# Designing an antibody Fv against a Sel1 repeat protein

A helical glutamate on the target meets three antibody loops at once in the starting model. The target is a Sel1 repeat family protein from Panagrolaimus sp. PS1159, possibly a single domain of it.

Target sequence: MGGINEAQHALGLAYEYGIGINKDCQKAAKWYEKAVKKGFIASAYKLGELYSNGLGVEKSDIKAFYHFKFGADEGDTEAMINLANSYIIADGTEKL

Starting Fv: VH: EVQLVESGGGLVQPKGSLKLSCAASGFTFSDFIMNWVRQAPGKGLEWVARIQTKSNSYATYYADSVKDRFTISRDDSQSMLYLQMNNLKTEDTAMYYCVRNRHYKYYSSNPEYKEYWGQGTLVTVSA VL: DIQMTQSTSSLSASLGDRVTISCRASQDIFNAVNWYQQKPDGTVKVLIYYSDTLQSGVPSRFSGSGSGTDYSLTISNLEQEDIATYFCQQRIDPPWTFGGGTKLEIK

Predicted structure:
């Protein structure tokens, strides 16, 4: 499915970094969520970062953990690094 | 053009061993997470094992039903995936599929990045 | 382990029908669910990934939906080639479990 979810990820980046539009992390999170829902796995890492830092969303180590874990298990090395940090903090692991 | 060809299946007695191979072609094998999935006759699909790429240290994952008996491995230089199966049981009888994960970053409408399944190789464990 | 339940193991329908196949997870899987088609000859291909994203080359009469624990695959305008068994698989947490499958037959 080329196009729509890649465009959703790109809109997330544009709002996160203010590329051609005013920076707005709340909108960035919404577009990353749409991209993840449409299966663009790399957006899971970005959304996890927003949850981890409370940027545009309410800070949640649990939600960050699950987004990073999904990305890591599917091969995203950046998500693997951030998942390891989540275990060290122990805030994102309820069932383990 | 992506091809995954399993081999090494056959008839084996309980407690025996067998090594399955999957020859990959038409893509950069070392870039993809690989899996084995099996299907017992008349039953559903069961994920068996996964192996990560080199960038994730070739980490391995196993279903509880095969842990400590099966070993997944890969040879990136030869584009080969393997499953060493030891101490086989009759419940291991199944068609074994080689499965390439889709790429996590490059979401594409062409076959370079999508999930692919081989045609399978049959393993029969019978007394 | 996350359990995936397809409560309907066999479904019979007529050509042209709209059918819906359900899949329930034992916990929230955050849309991390794929749908697979297995033809009678045993070949398997992915239809839908991440709840509702259609794999390219798959006919648009296939669609996915759902959230949380409840997911479904819908086939509109059923065709002869759609005779197959359909599986869901959760991708959030290993072991990456499949549902039991739903066998679709044409009346």
């Amino acid at each position: 499915m080329g196009g729509i979810n890649e465009a959703q990820h790109a809109l997330g980046l544009a709002y996160e970094y203010g590329i051609g539009i005013n920076k707005d992390c709340q909108k960035a999170a919404k577009w990353y969520e749409k991209a993840v829902k449409k299966g663009f796995i790399a957006s899971a890492y970005k959304l996890g970062e927003l949850y981890s830092n409370g940027l545009g969303v309410e800070k949640s180590d649990i939600k960050a953990f699950y987004h990073f874990k999904f990305g890591a298990d599917e091969g995203d090395t950046e998500a693997m690094i951030n998942l390891a940090n989540s275990y060290i903090i122990a805030d994102g692991t309820e069932k383990l | 053009e992506v091809q995954l060809v399993e081999s090494g299946g056959g008839l084996v007695q309980p407690k025996g061993s067998l090594k399955l191979s999957c020859a990959a072609s038409g893509f950069t094998f070392s870039d993809f997470i690989m899996n084995w999935v099996r299907q017992a006759p008349g039953k559903g699909l069961e994920w068996v094992a996964r192996i990560q790429t080199k960038s994730n240290s070739y980490a391995t994952y196993y279903a509880d039903s095969v842990k400590d008996r099966f070993t997944i491995s890969r040879d990136d230089s030869q584009s080969m995936l393997y499953l060493q199966m030891n101490n086989l049981k009759t419940e291991d009888t199944a068609m074994y599929y080689c499965v390439r994960n889709r790429h996590y970053k490059y979401y594409s409408s062409n076959p370079e990045y999508k999930e692919y399944w081989g045609q399978g190789t049959l393993v029969t464990v019978s007394a | 382990d996350i359990q995936m339940t397809q409560s309907t193991s066999s479904l019979s329908a007529s050509l042209g029908d709209r059918v819906t196949i359900s899949c329930r997870a034992s916990q929230d899987i955050f849309n991390a669910v794929n749908w697979y088609q297995q033809k009678p000859d045993g070949t398997v291909k992915v239809l839908i990934y991440y709840s509702d994203t259609l794999q390219s080359g798959v006919p648009s009469r296939f669609s996915g939906s759902g959230s949380g624990t409840d997911y479904s695959l819908t086939i509109s305008n059923l065709e002869q080639e759609d005779i197959a068994t359909y599986f869901c698989q959760q991708r959030i947490d290993p072991p990456w479990t499949f549902g039991g499958g739903t066998k679709l037959e044409i009346k």

That glutamate is E74. Binder residues carry VH or VL, unprefixed residues belong to the target, and numbering runs sequentially along each chain rather than by an antibody scheme. All structures and binding outcomes here are computed, not measured. Each variant is built on the running best and compared with it.

1. VH S109 only grazes target G2, and VL S56 makes no lasting contact. Is VH S109I + VL S56D estimated to strengthen, weaken or preserve binding? It preserves it, by this estimate. The isoleucine just brushes E6 and the aspartate finds no steady partner, so both positions seem too peripheral to matter much. The starting design remains the running best.

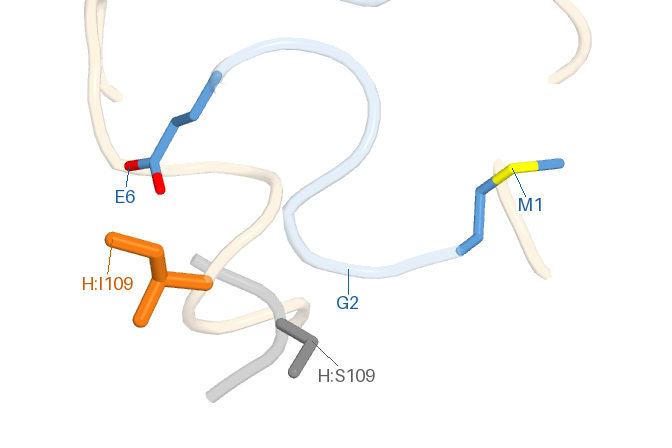
VH S109I is shown with the old side chain in gray, the new one in orange, and target M1, G2 and E6 in blue. Only one of the repeated predictions is pictured each time, with dashes for its possible hydrogen bonds; a bond that most other predictions lack is treated as absent in the text.

2. VH Y107, in CDR-H3, rests against target F40. Does VH Y107I sacrifice binding strength? No, predicted strength is about the same. The isoleucine lies against G2 and N5 instead, apparently trading one modest contact for another, and is not carried forward.

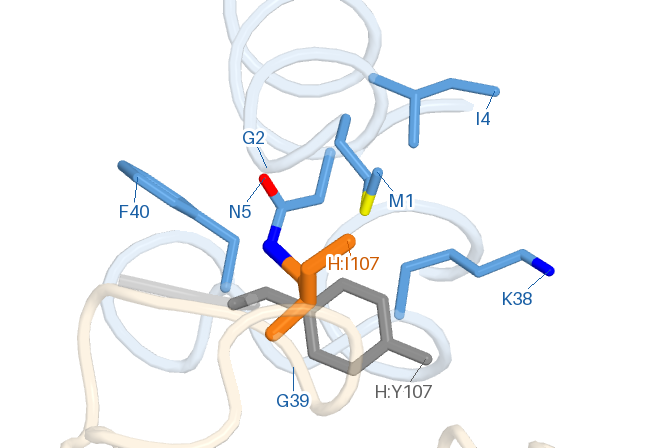
VH Y107I is shown near target G2, N5 and F40, with the old binder laid onto the new pose.

3. VH N101, in CDR-H3, hydrogen-bonds to target E74. With VH N101H, is binding tightened or loosened? Tightened, by the look of the model. Histidine keeps the hydrogen bond and also presses against E74, while VH N56 settles against T77. The ring probably covers more of the glutamate while still giving its carboxylate a polar partner. This variant becomes the running best.

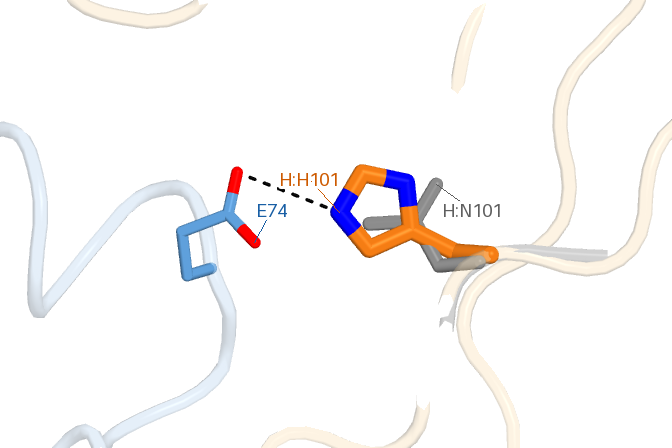
VH N101H is shown beside target E74.

4. VH R102, next along the loop, now only skims target G39 and I41. What does VH R102K do to binding? It leaves predicted binding essentially unchanged. Lysine hydrogen-bonds to the G39 backbone, and VH Y107 picks up contact with N5. The charge is conserved and the added contacts bring no clear benefit, so arginine stays.

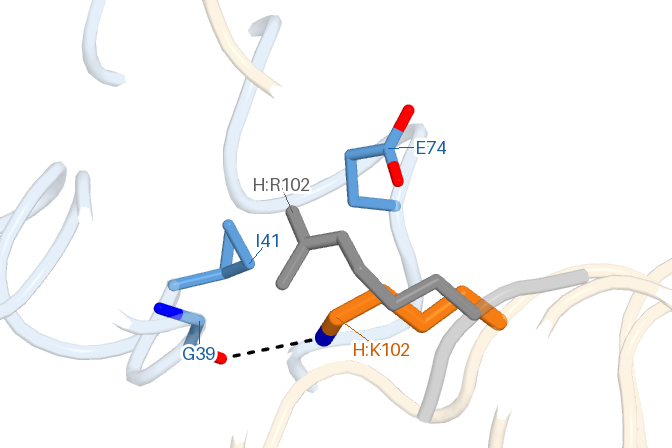
VH R102K is shown with target G39, I41 and E74.

5. VH H101 bonds to and leans on target E74, while VL T53 in CDR-L2 lightly touches K37. What is the binding verdict on VH H101E + VL T53Y? Unfavorable: predicted binding is much weaker, and the pair is dropped. The model cannot place the binder reliably, so there are no new contacts to read. Repulsion between the new glutamate and E74 is plausible, but the bulky tyrosine could also contribute.

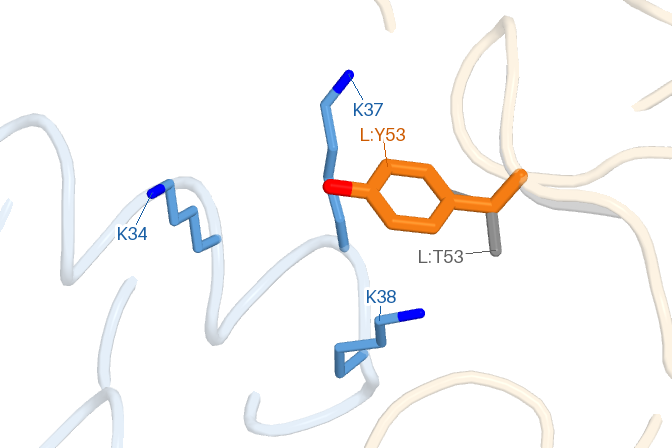
VL T53Y is shown near target K34, K37 and K38, with the variant laid onto the earlier design's pose.

6. In the running best, VH Y107 lies against target K38 and hydrogen-bonds to it, and VL D93 in CDR-L3 touches Y66. Would you expect VH Y107E + VL D93V to strengthen, weaken or preserve binding? It strengthens it, by this estimate, and becomes the running best. The glutamate nestles against I4 and N5 and hydrogen-bonds to their backbone, while valine keeps the Y66 contact. A carboxylate suits the free amide groups at the start of a helix, and a nonpolar side chain suits an aromatic neighbor. Either mutation, or both, could account for the gain.

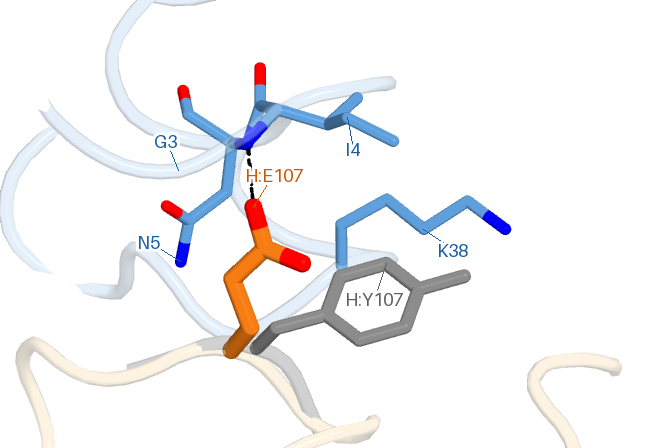
VH Y107E is shown with target G3, I4, N5 and K38.

7. VH Y104, in CDR-H3, shares a backbone hydrogen bond with target I41 and covers I41, G75 and D76. VL P94, in CDR-L3, rests on K69. Does VH Y104F + VL P94L sacrifice binding strength? Yes, a great deal of predicted strength is lost, and neither mutation is kept. Phenylalanine retains the backbone bond but no longer presses on I41, and leucine only grazes D73. Although VL V93 reaches K69, VH I33 loses its contact with E74, and VH Q52 and VH N56 lose bonds to the A72 and G75 backbone. The disturbance seems to spread across the site, and cannot be assigned to one mutation.

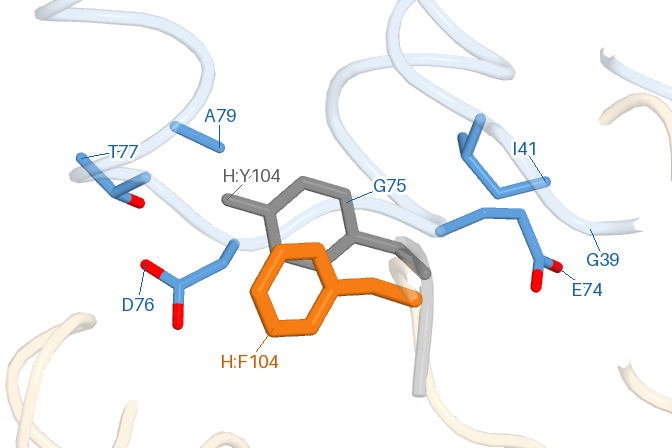
VH Y104F is shown among target I41, G75 and D76.

8. The ring of VL P94 sits against target K69. With VL P94D alone, is binding tightened or loosened? Greatly loosened, according to the prediction, so proline stays. Aspartate forms a salt bridge with K69 but brings its negative charge close to D73. VH R50 trades its bond to the D73 backbone for a salt bridge with that residue, and VH Y61 loses its hold on D73. Charge repulsion, the loss of proline's rigidity, or both may outweigh the new ion pairs.

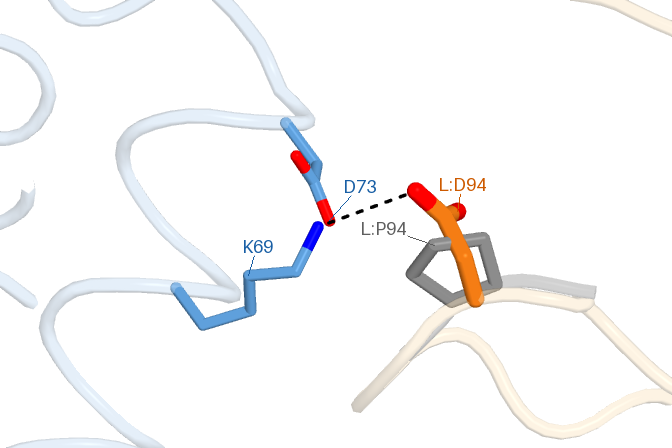
VL P94D is shown with target K69 and D73.

9. VL T53 now hydrogen-bonds to the backbone of target K37. How does VL T53V affect binding? It leaves computed binding about where it was. Valine, similar in shape but without a hydroxyl, leans on K38 instead, and VL N31 loses a hydrogen bond to E33. These polar contacts appear dispensable, and the running best keeps threonine.

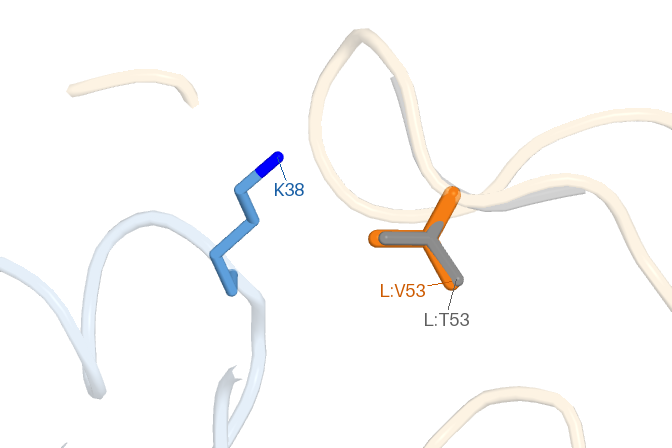
VL T53V is shown beside target K38, with the old binder laid onto the new pose.

10. VL Y50, in CDR-L2, lies across target V36, K37 and F70. What is the verdict on VL Y50R? Unfavorable: modelled binding is far weaker, and tyrosine is retained. Arginine still reaches V36 and K37 but not F70, and the bond from VL N31 to E33 disappears. New contacts from VH S108 to K37, K38 and G39 do not compensate. A flat aromatic ring probably fills this patch between helices better than a flexible, charged chain.

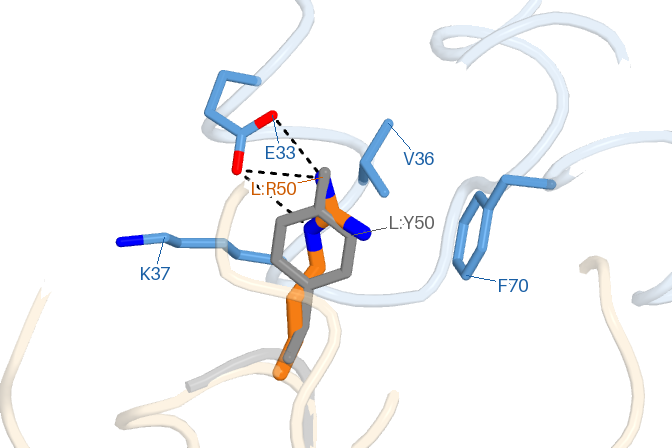
VL Y50R is shown with target E33, V36, K37 and F70.

11. VH Y104 spreads over target I41, G75 and D76, with its backbone bonded to that of I41. What is your best estimate: does VH Y104N strengthen, weaken or preserve binding? It strengthens it, by this estimate, and becomes the running best. Asparagine keeps both interactions with I41 and exchanges the ring's packing on G75 and D76 for a hydrogen bond to the G75 backbone. A compact amide seems to suit this exposed stretch of backbone better than a large ring.

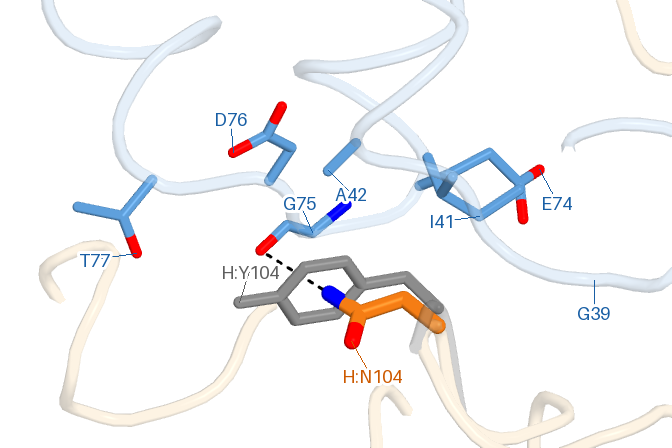
VH Y104N is shown among target I41, G75 and D76.

12. VH Q52, in CDR-H2, hydrogen-bonds to the backbone of target A72 and D73 and touches M80. Does VH Q52E sacrifice binding strength? Yes, predicted strength falls sharply, and glutamine stays. No dependable bound arrangement emerges, so the explanation rests on chemistry. Glutamate has nearly the same shape but cannot donate hydrogen bonds to backbone carbonyls, and its charge is probably unwelcome near D73 and E74.

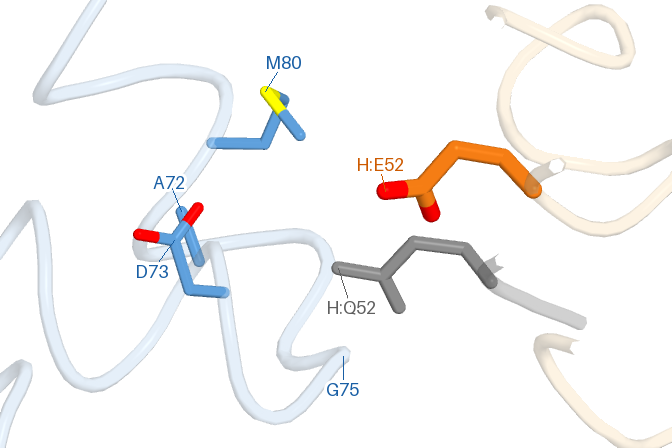
VH Q52E is shown with target A72, D73, G75 and M80.

13. VH I33, in CDR-H1, presses against target E74. With VH I33V, is binding tightened or loosened? Much loosened, by the look of the model, and the mutation is discarded. Valine, one carbon smaller, scarcely reaches E74 and G75. So large a cost for so small a change suggests that the fit around E74 has little slack.

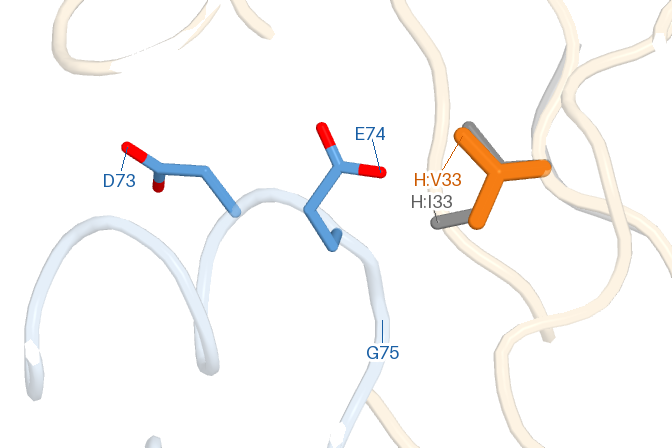
VH I33V is shown with target D73, E74 and G75.

14. VH R50, in CDR-H2, hydrogen-bonds to the backbone of target D73, and VL R91, in CDR-L3, forms a salt bridge with E74. What does VH R50H + VL R91T do to binding? It severely impairs predicted binding, so both arginines stay. The binder's position becomes too uncertain to assign contacts. Removing two long, positive side chains from beside an acidic pair is the likely cause, though their separate shares are unknown.

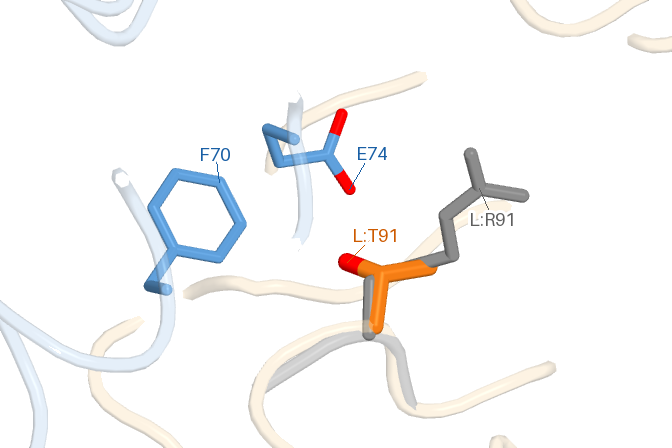
VL R91T is shown near target F70 and E74, with the variant laid onto the earlier design's pose.

15. VL N31, in CDR-L1, now only brushes target E33 and K37, while VL P94 rests on K69. What is the binding verdict on VL N31L + VL P94E? Unfavorable: computed binding is much weaker, and the running best stands. Leucine makes the same faint contacts as asparagine. Glutamate pairs with K69 but sits close to the like-charged D73. VH R50 gains a salt bridge to D73 while nearing the positive K69, and VH R50, VH Q52 and VH Y61 all lose their earlier hydrogen bonds to D73. The resemblance to VL P94D points to the proline's replacement, although the leucine is not tested alone.

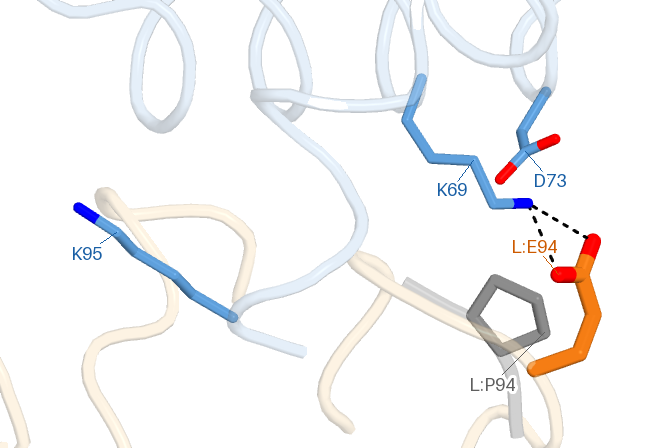
VL P94E is shown with target K69, D73 and K95.

16. VL F30, in CDR-L1, lies against target K63, Y66 and H67, and VL Y50 spans V36, K37 and F70. Is VL F30Y + VL Y50R expected to strengthen, weaken or preserve binding? It weakens it greatly, by this estimate, and is not kept. The new tyrosine misses H67, and arginine again misses F70 despite forming a salt bridge with E33. VH R50 gains a salt bridge to E74, but VH H101 loses its packing there and VL P94 leaves K69. VL Y50R causes a large predicted loss alone, so the effect of VL F30Y remains unclear.

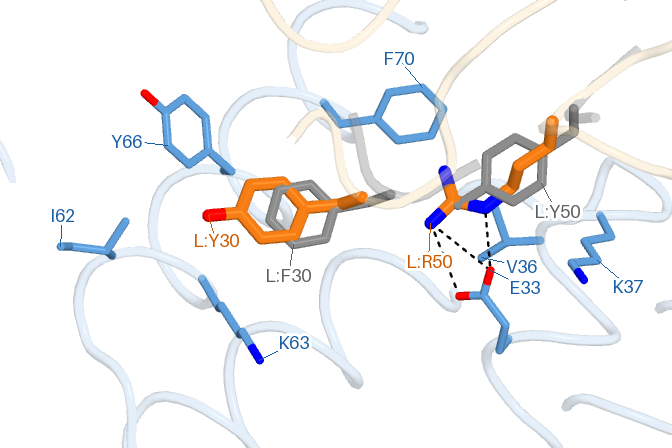
VL F30Y + VL Y50R is shown with target E33, V36, K37, K63, Y66 and F70.

The overall best is variant 11, which carries VH N101H + VH Y104N + VH Y107E + VL D93V. It is predicted to bind far better than the starting design, and its interface is modelled with confidence.

Final Fv: VH: EVQLVESGGGLVQPKGSLKLSCAASGFTFSDFIMNWVRQAPGKGLEWVARIQTKSNSYATYYADSVKDRFTISRDDSQSMLYLQMNNLKTEDTAMYYCVRHRHNKYESSNPEYKEYWGQGTLVTVSA VL: DIQMTQSTSSLSASLGDRVTISCRASQDIFNAVNWYQQKPDGTVKVLIYYSDTLQSGVPSRFSGSGSGTDYSLTISNLEQEDIATYFCQQRIVPPWTFGGGTKLEIK

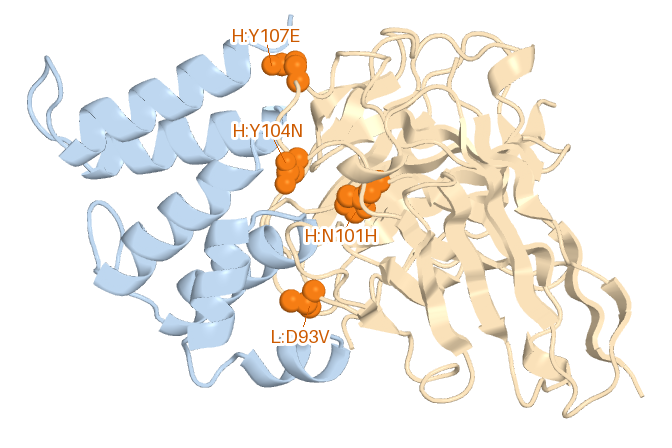
The whole final complex is shown with the target in pale blue, the binder in pale orange, and side chains that differ from the start as orange spheres.

The predictions favor a binder that closely surrounds target D73 and E74 with hydrogen-bond donors, positive charge and snug packing. At E74, that means histidine at VH 101, the full length of isoleucine at VH 33 and probably arginine at VL 91. Around D73, it means a neutral amide at VH 52, supported in the model by VH R50, VH Y61 and VL W96.

Farther out, they favor a small amide at VH 104 for the G75 backbone, an aromatic ring at VL 50 that reaches F70, and proline at VL 94 against K69. Glutamate at VH 107, by the N5 backbone, and valine at VL 93, by Y66, are favored as a pair. The substitutions tried at VH 102, VH 109 and VL 56 make little predicted difference, as does valine at VL 53.

The predictions argue against acidic side chains at VH 52, VL 94 and probably VH 101, against trimming VH I33, and against removing both arginines beside the acidic pair. They also disfavor gaining a salt bridge at the price of the hydrogen bonds around D73 or the aromatic contact with F70.